Client: My target is an SRPBCC domain-containing protein from Aureispira: MSKNKIESKITIHAPIETVWAVLSNFEKYHEWNSFTPKIELTNELGSTVGLHVRLNPRSSKTILQKETLLAWEEGERLEWGITDAWLVRTIRIQHLKAIDENTTEYYTSDAFEGPLTRLILFFYRTKIQIGFDDVCTGLKKQVEGL

The starting binder is this nanobody: QLQLVESGGGLVQAGGSMRLSCAASGSIRGYIMGWHRQAPGKQRELVAAILGGSTRYDDSVKGRFTISRDNTKNTVYLQMNSLKVEDTAVYYCARFNLAKLRFDYWGQGTQVTVSS

Predicted starting complex, target first:
């Protein structure tokens, strides 16, 4: 499982509601999320999510990845992924857990399956990992700087 | 629309060498490029892939084949050494589309025949 999964987590010194407010405010992602600085989303399960993914931190270029909104658990969890392609399927999980009333754990992962998984991870695992770590630190900085 | 044209195939004796070329009508910079092959009655298989300076090989060709590219000529190469009869196939060049997660542009193929 960990072979085909990329994950990151961070402890954020803020109440879970505050972290969720930043995480779910996609209009301001450009302020803190260097990996996906623009996300186009309607909160309707099964709808298309437009992810503008920045794989090279030294470049402003993004690629548009279209995915499906799989879960929206208010205050706690977001999931999206690619479920309808036979060559590669993905599930991105973002999850918040209250450690105490002023401390929240943010966890994110992307799990891959399908016959082209190894090709993609061979070339992109490190770039995606850096991107997820940057999401973690960007979210923490944005939330704690309020 | 991107066009890919393979060349350099032909007949070669086992143990010999051959170099295939794949000329692209547009930029291949920043794309995964792959060489695939299809032997008679078999499924097409990826044998080598390249992105930037990084390369990946199928175990059946590792150590014998080398993929490379020249971005200024928009050309991908496959150097095939120590050829075996089981390397006989049509060889295809293809470009990977990361947004769609598939190889979406293919060349017409070039025949490689390895005789014993």
């Amino acid at each position: 499982m960990s072979k085909n999964k990329i994950e990151s987590k961070i402890t954020i010194h803020a109440p879970i509601e505050t972290v969720w407010a930043v995480l779910s405010n996609f209009e301001k992602y450009h302020e803190w999320n260097s990996f996906t600085p623009k996300i186009e989303l309607t909160n309707e399960l099964g709808s298309t999510v437009g992810l503008h993914v920045r794989l090279n931190p030294r470049s402003s270029k993004t690629i548009l990845q279209k995915e499906t909104l799989l879960a929206w658990e208010e205050g706690e969890r977001l999931e999206w992924g690619i479920t309808d392609a036979w060559l590669v399927r993905t599930i991105r999980i973002q999850h918040l857990k209250a450690i105490d009333e002023n401390t929240t754990e943010y966890y994110t992962s992307d799990a891959f399956e399908g016959p082209l998984t190894r090709l993609i991870l061979f070339f992109y695992r490190t770039k995606i990992q850096i991107g997820f770590d940057d999401v973690c630190t960007g979210l923490k900085k944005q939330v704690e700087g309020l | 629309q991107l066009q890919l044209v393979e060349s350099g195939g032909g007949l070669v004796q086992a143990g010999g060498s051959m170099r295939l070329s794949c000329a692209a009508s547009g930029s291949i910079r920043g794309y995964i490029m792959g060489w695939h092959r299809q032997a008679p009655g078999k499924q097409r298989e990826l044998v080598a892939a390249i992105l930037g300076g990084s390369t990946r090989y199928d175990d059946s060709v590792k150590g014998r084949f080398t993929i490379s590219r020249d971005n200024t000529k928009n050309t991908v190469y496959l150097q095939m050494n120590s050829l075996k009869v089981e390397d006989t196939a049509v060889y295809y060049c293809a470009r990977f589309n990361l947004a769609k997660l598939r190889f979406d542009y293919w060349g017409q193929g070039t025949q490689v025949t390895v005789s014993s």

Where do they meet?

Consultant: Mostly on a hydrophobic, helical patch. Numbering each chain sequentially, the binder's Ile32 in CDR1 and Ala49, Leu51 and Ser54 in CDR2 gather around target Phe123. Framework Leu46 meets target Leu119, while CDR3 covers target Ile63, Val88, Leu119, Ile120 and Tyr124. All structures and binding changes here are predicted, not measured. Each mutant is compared with its parent, the best design so far.

Client: Would Thr55Ser + Phe96Tyr help or hurt the interaction?

Consultant: Hurt badly, by prediction. In the parent, Thr55 grazes target Phe122, and Phe96 rests on target Leu119 and Ile120. A hydroxyl may sit poorly among those hydrocarbons, but the mutant has no reliable pose to check.

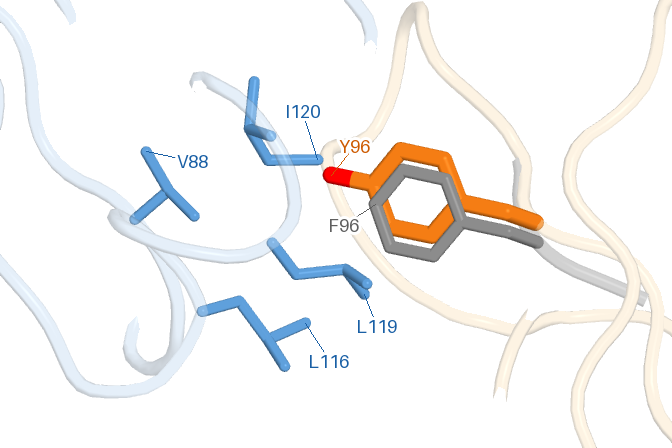
Phe96Tyr near target Leu119 and Ile120, with the old side chain gray, the new one orange and target residues blue. Only one of the repeated predictions is pictured each time, with dashes for its possible hydrogen bonds; the text counts only contacts that most of the models share.

Client: Would Ile50Val + Leu51Val be a gain or a loss?

Consultant: A large predicted loss, with no dependable pose. Both replacements shorten CDR2 side chains. Leu51 lies against target Phe123 and Tyr124, whereas Ile50 only brushes the former, so lost reach at 51 is a plausible cause.

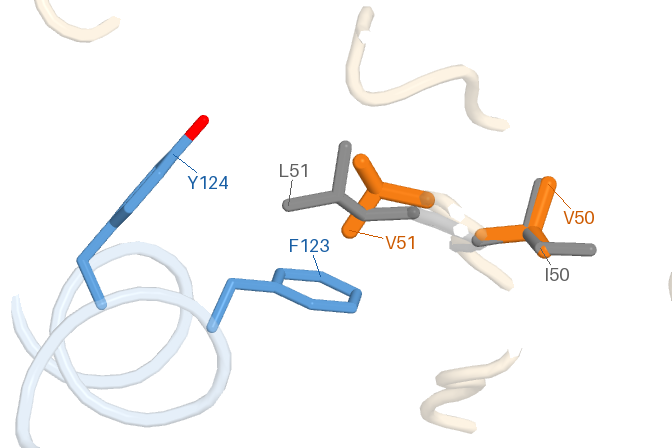
Ile50Val + Leu51Val laid onto the parent's pose, beside target Phe123 and Tyr124.

Client: Ala49Leu + Arg102Ile: good idea or bad idea for binding?

Consultant: Bad idea; predicted binding drops sharply. Ala49 already touches target Phe123, so leucine may crowd it. Arg102 in CDR3 only skims target Leu87 and Leu116, but without a credible complex neither replacement is cleared.

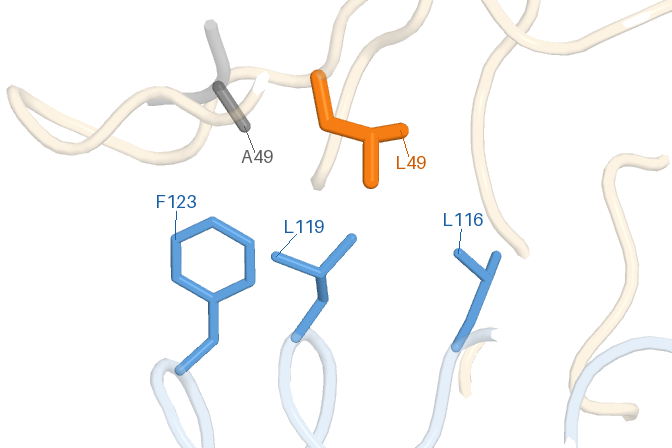
Ala49Leu with target Leu116, Leu119 and Phe123.

Client: Does Ser54Phe + Arg102Gln leave affinity intact?

Consultant: No, computed affinity falls steeply. Little Ser54 sits against target Phe123, where a ring might not fit, and position 102 loses its charge. The mutant's placement is too uncertain to separate these effects.

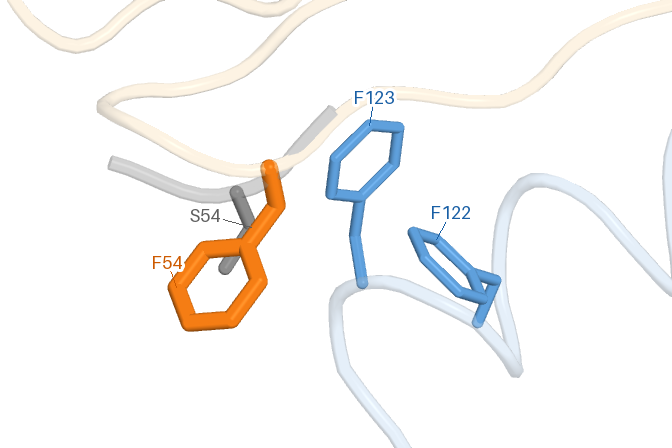
Ser54Phe beside target Phe122 and Phe123.

Client: We are deciding what to keep. Should Ile50Phe + Phe96Ile + Leu101Met bind worse than the parent?

Consultant: Yes, it is predicted to be far worse, with no settled pose. Position 50 grows, the ring against target Leu119 and Ile120 disappears, and Leu101, on target Val88 and Ile120, gives way to a more flexible chain. All remain hydrophobic, suggesting that shape matters too.

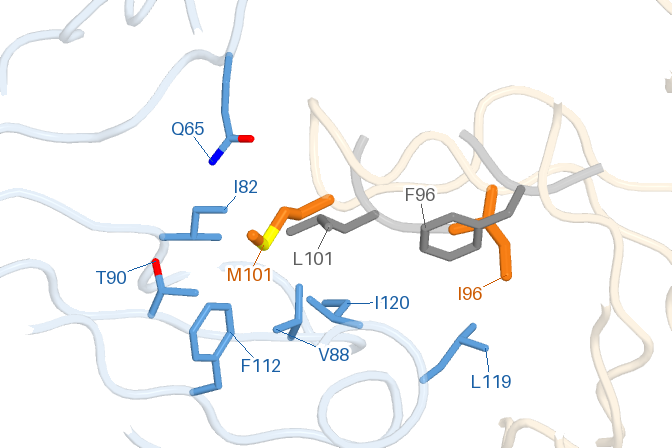
Phe96Ile + Leu101Met near target Val88, Leu119 and Ile120.

Client: Does Leu98Val + Leu101Asp + Phe103Ala make a weaker binder?

Consultant: Yes, much weaker in the model, which cannot place it reliably. The parent's Leu98 touches target Ile63 and Tyr124, and its Phe103 touches target Leu119. Trimming both while putting a charge near target Val88 and Ile120 probably undermines CDR3's packing.

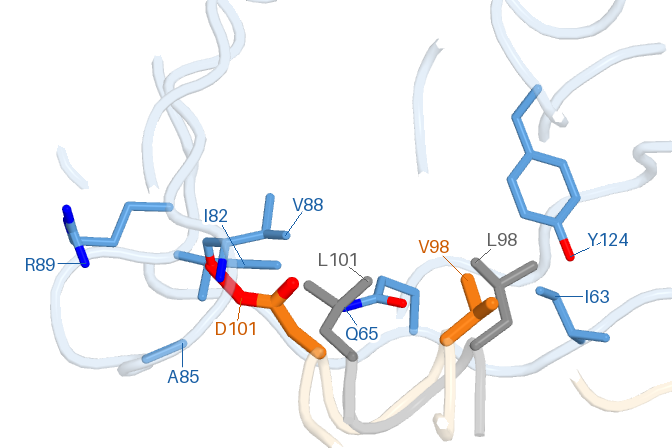
Leu98Val + Leu101Asp with target Ile63, Val88 and Tyr124.

Client: Would Arg56Tyr + Leu98Asp help or hurt?

Consultant: Help greatly, the prediction says, so this becomes the parent. Arg56 in CDR2 touches target Phe122 but lies near the like-charged target Arg118. Tyrosine removes that charge and spreads over target Leu119, Phe122 and Phe123. Asp98 keeps the contact with target Ile63, hydrogen-bonds to target Tyr124 and makes a backbone hydrogen bond with target Gln65. Either replacement, or both, could explain the gain.

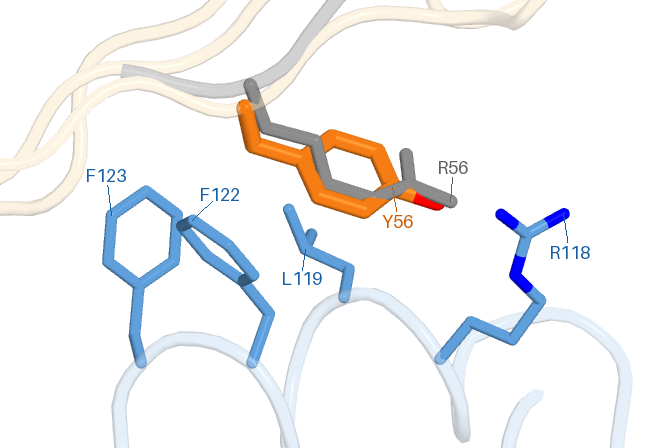
Arg56Tyr with target Arg118, Leu119, Phe122 and Phe123.

Client: Is Phe96Leu + Ala99Asn a gain or a loss?

Consultant: A heavy computed loss, leaving the pose unresolved. Leucine may not fill the space Phe96 occupies against the target helix. Ala99 in CDR3 lightly touches target Ile63, Leu64 and Gln65, where a larger residue could also interfere.

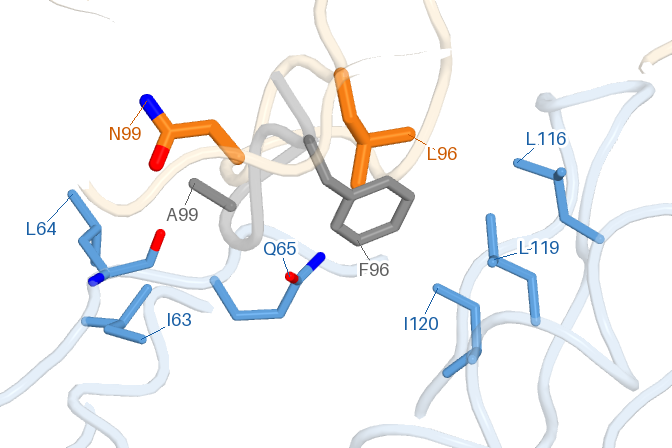
Phe96Leu + Ala99Asn near target Ile63, Gln65, Leu119 and Ile120.

Client: Ala49Val + Phe96Leu: good idea or bad?

Consultant: Bad; expected binding drops a long way, and no convincing complex forms. Valine adds branching beside target Phe123, and position 96 again loses its ring. Tyrosine, isoleucine and leucine there all accompany large losses, though never as lone replacements.

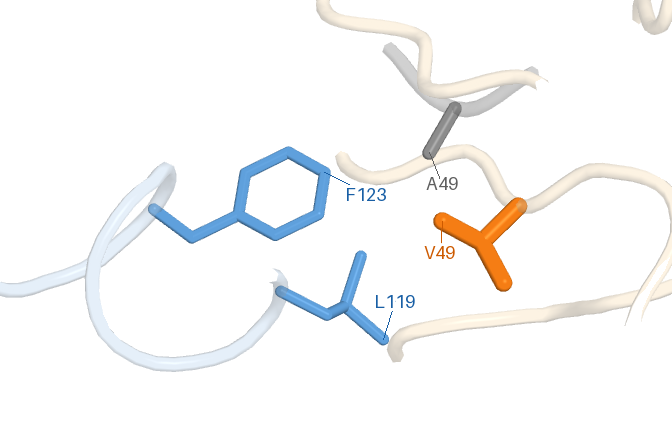
Ala49Val beside target Leu119 and Phe123.

Client: Does Ala49Leu + Leu51Tyr + Tyr56Met leave affinity intact?

Consultant: No, predicted affinity is far lower. All three parent residues touch target Phe123, so enlarging two while removing the third's ring may spoil the fit. There is no trustworthy pose to show which matters.

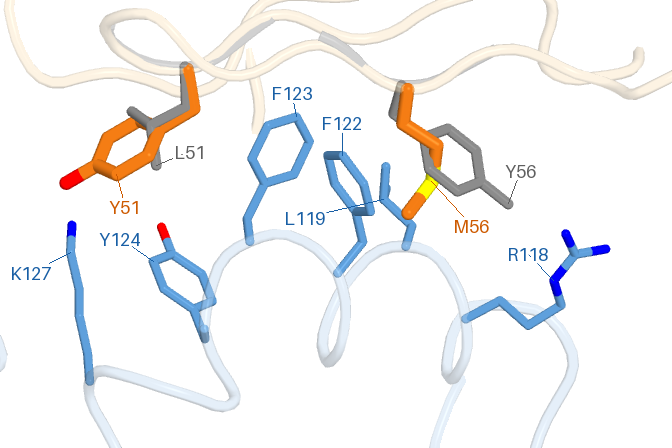
Leu51Tyr + Tyr56Met laid onto the parent's pose, near target Phe122, Phe123 and Tyr124.

Client: Should Asn97Asp + Leu101Trp bind worse than the parent?

Consultant: No, it is predicted to bind better, and both replacements carry forward. Trp101 keeps leucine's contacts with target Val88 and Ile120, and its broad ring also reaches target Leu55, Gln65 and Tyr124. Binder Asp98 picks up target Leu55 too. Position 97 makes no lasting contact either way, so tryptophan is the likelier contributor, though it is not isolated.

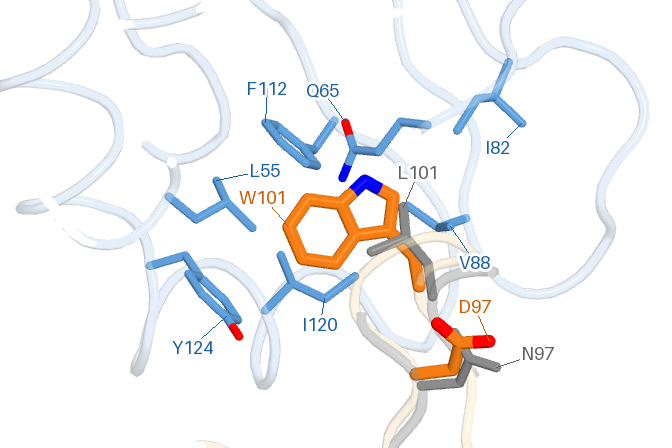
Asn97Asp + Leu101Trp with target Leu55, Gln65, Val88, Ile120 and Tyr124.

Client: Does Tyr56Gln + Asp98Gln weaken the binder?

Consultant: Yes, severely, by prediction, and its position becomes uncertain. It gives up the ring on target Leu119, Phe122 and Phe123, and the longer, neutral Gln98 may not reproduce aspartate's hydrogen bond to target Tyr124.

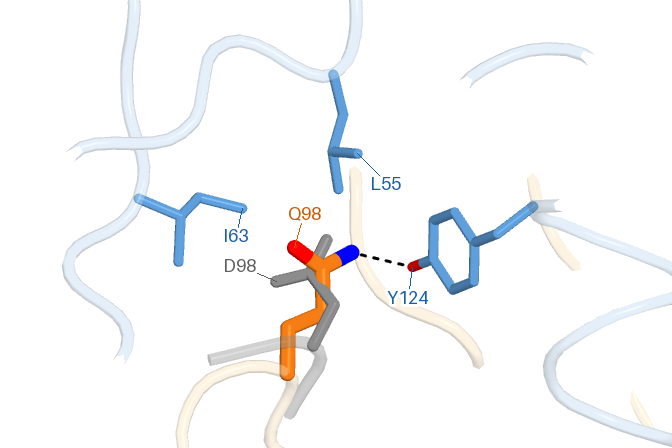
Asp98Gln beside target Leu55, Ile63 and Tyr124.

Client: Would Ser54Ala + Asp98Leu + Trp101Gly help or hurt?

Consultant: Hurt greatly in the model, with no clear pose. Position 54 loses its hydroxyl beside target Phe123, leucine's side chain cannot hydrogen-bond to target Tyr124, and glycine presumably leaves a gap over target Val88 and Ile120.

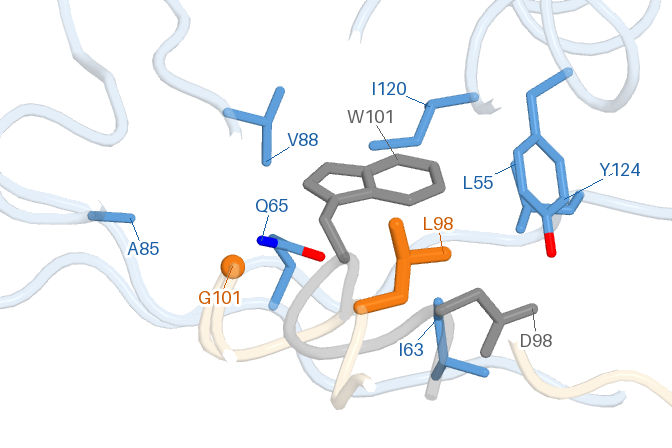
Asp98Leu + Trp101Gly near target Ile63, Val88, Ile120 and Tyr124.

Client: Would Leu51Phe + Asp98Arg be a gain or a loss?

Consultant: A large predicted loss. Leu51 touches target Phe123, while Asp98 nestles among target Leu55, Ile63 and Tyr124. A long, positive arginine may not suit that spot, but with no reliable structure the blame remains open.

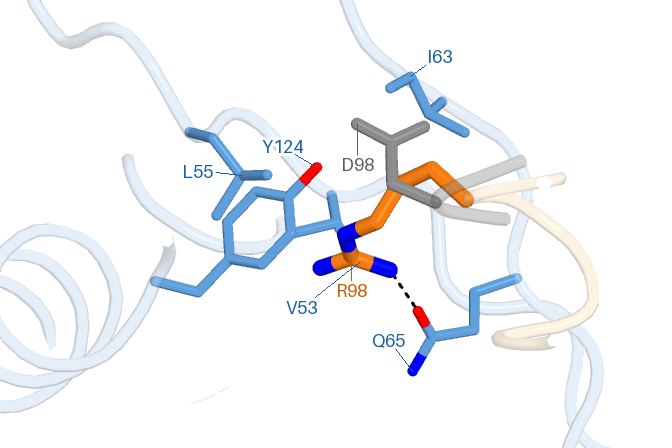
Asp98Arg with target Leu55, Ile63, Gln65 and Tyr124.

Client: Ile32Met + Tyr56Gln: good idea or bad?

Consultant: Bad; modelled binding drops, though a pose survives. Met32 keeps target Phe123 but trades target Tyr124 for Leu119, while binder Leu51 picks up that tyrosine. Gln56 holds target Phe122 and Phe123 but loses Leu119. A polar amide probably covers this oily surface less well than a ring.

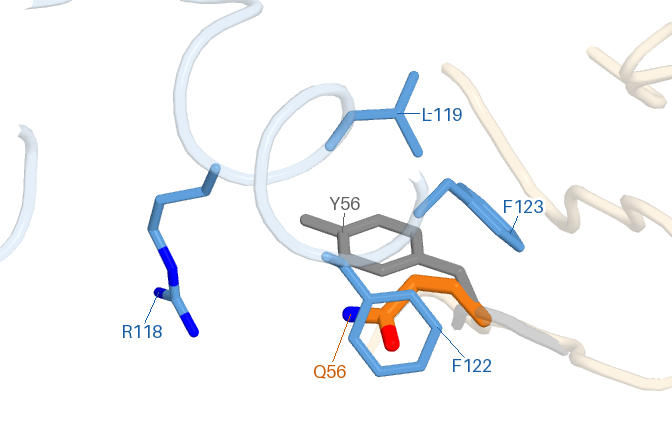
Tyr56Gln with target Arg118, Leu119, Phe122 and Phe123.

Client: Does Ala49Ser + Leu51Tyr + Tyr56Met leave affinity intact?

Consultant: Yes, predicted affinity is about the same, so the parent stays. Ser49 still touches target Phe123, Tyr51 adds target Tyr124, and Met56 keeps tyrosine's partners while adding target Arg118. The contrast with the Ala49Leu version suggests that 49 must stay small, although this parent also differs at 97 and 101.

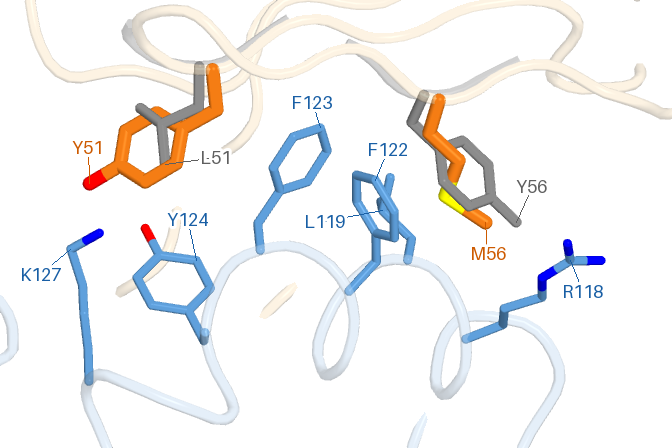
Leu51Tyr + Tyr56Met near target Arg118, Phe122, Phe123 and Tyr124.

Client: Should Arg29Ser + Ile32Leu + Leu51Phe bind worse than the parent?

Consultant: No, it is expected to bind better, and it becomes the parent. Phe51 extends from target Phe123 to Tyr124 and Lys127, plausibly a good match of aromatic surfaces. Leu32 keeps target Phe123 but releases Tyr124, and position 29 in CDR1 has no stable contact before or after. Credit cannot be assigned, but the result points to arginine as the trouble in Leu51Phe + Asp98Arg.

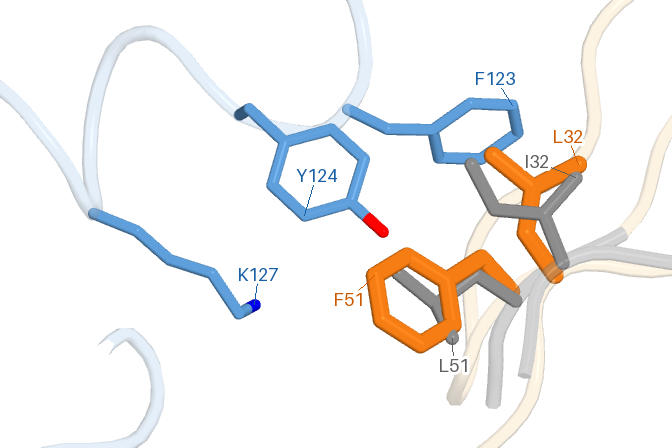
Ile32Leu + Leu51Phe with target Phe123, Tyr124 and Lys127.

Client: Does Phe51Leu + Trp101Arg make a weaker binder?

Consultant: Yes, far weaker by prediction, with no secure pose. It surrenders one ring on target Phe123, Tyr124 and Lys127, and another on target Gln65, Val88, Ile120 and Tyr124. Earlier parents tolerate Leu51, so a charge in the largely nonpolar surroundings of 101 is the stronger suspect.

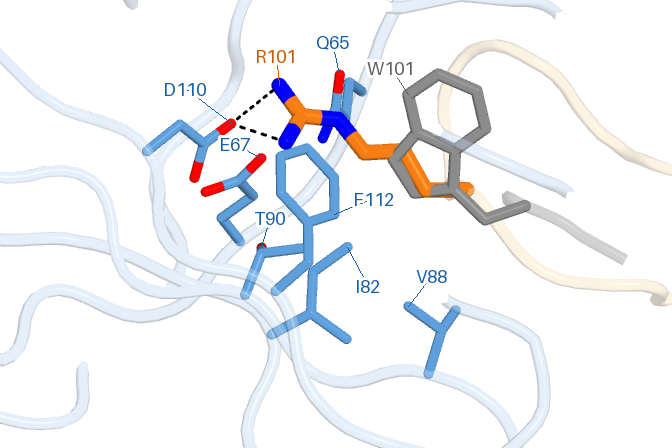
Trp101Arg near target Gln65, Ile82 and Val88.

Client: Which design is best overall?

Consultant: The one carrying Arg29Ser + Ile32Leu + Leu51Phe + Arg56Tyr + Asn97Asp + Leu98Asp + Leu101Trp. It has a confidently modelled interface and is predicted to bind far better than the start: QLQLVESGGGLVQAGGSMRLSCAASGSISGYLMGWHRQAPGKQRELVAAIFGGSTYYDDSVKGRFTISRDNTKNTVYLQMNSLKVEDTAVYYCARFDDAKWRFDYWGQGTQVTVSS

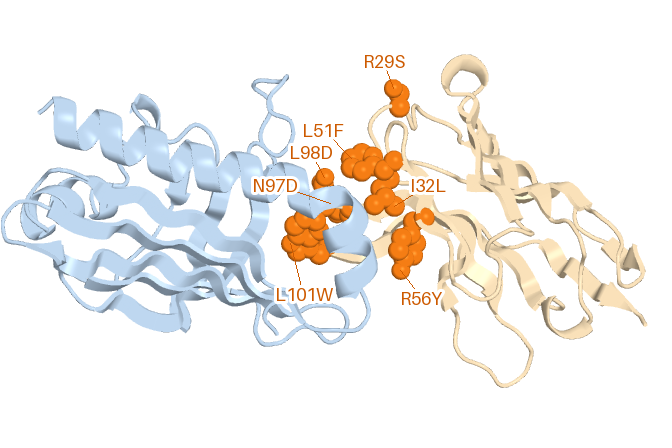
The final complex, with the target pale blue, the binder pale orange and side chains that differ from the start as orange spheres.

Client: So what does this target want from a binder?

Consultant: The predictions favor broad, mostly aromatic cover of its helical patch: Phe51 on target Phe123 and Tyr124, Tyr56 along target Leu119, Phe122 and Phe123, Phe96 on target Ile120, and Trp101 spanning target Val88 to Tyr124. Methionine seems tolerable at 56. The binder's Leu32, Leu46 and Phe103 add hydrophobic support. Polar contacts come from Asp98, hydrogen-bonded to target Gln65 and Tyr124, and from framework Asp59, which forms a salt bridge with target Arg118, although binder Lys62 leaves a like charge nearby.

They disfavor bulk at 49 and perhaps 54, glutamine at 56, losing Phe96, replacing Asp98, and a charge or glycine at 101. Since every mutant combines replacements, each of these preferences is an inference.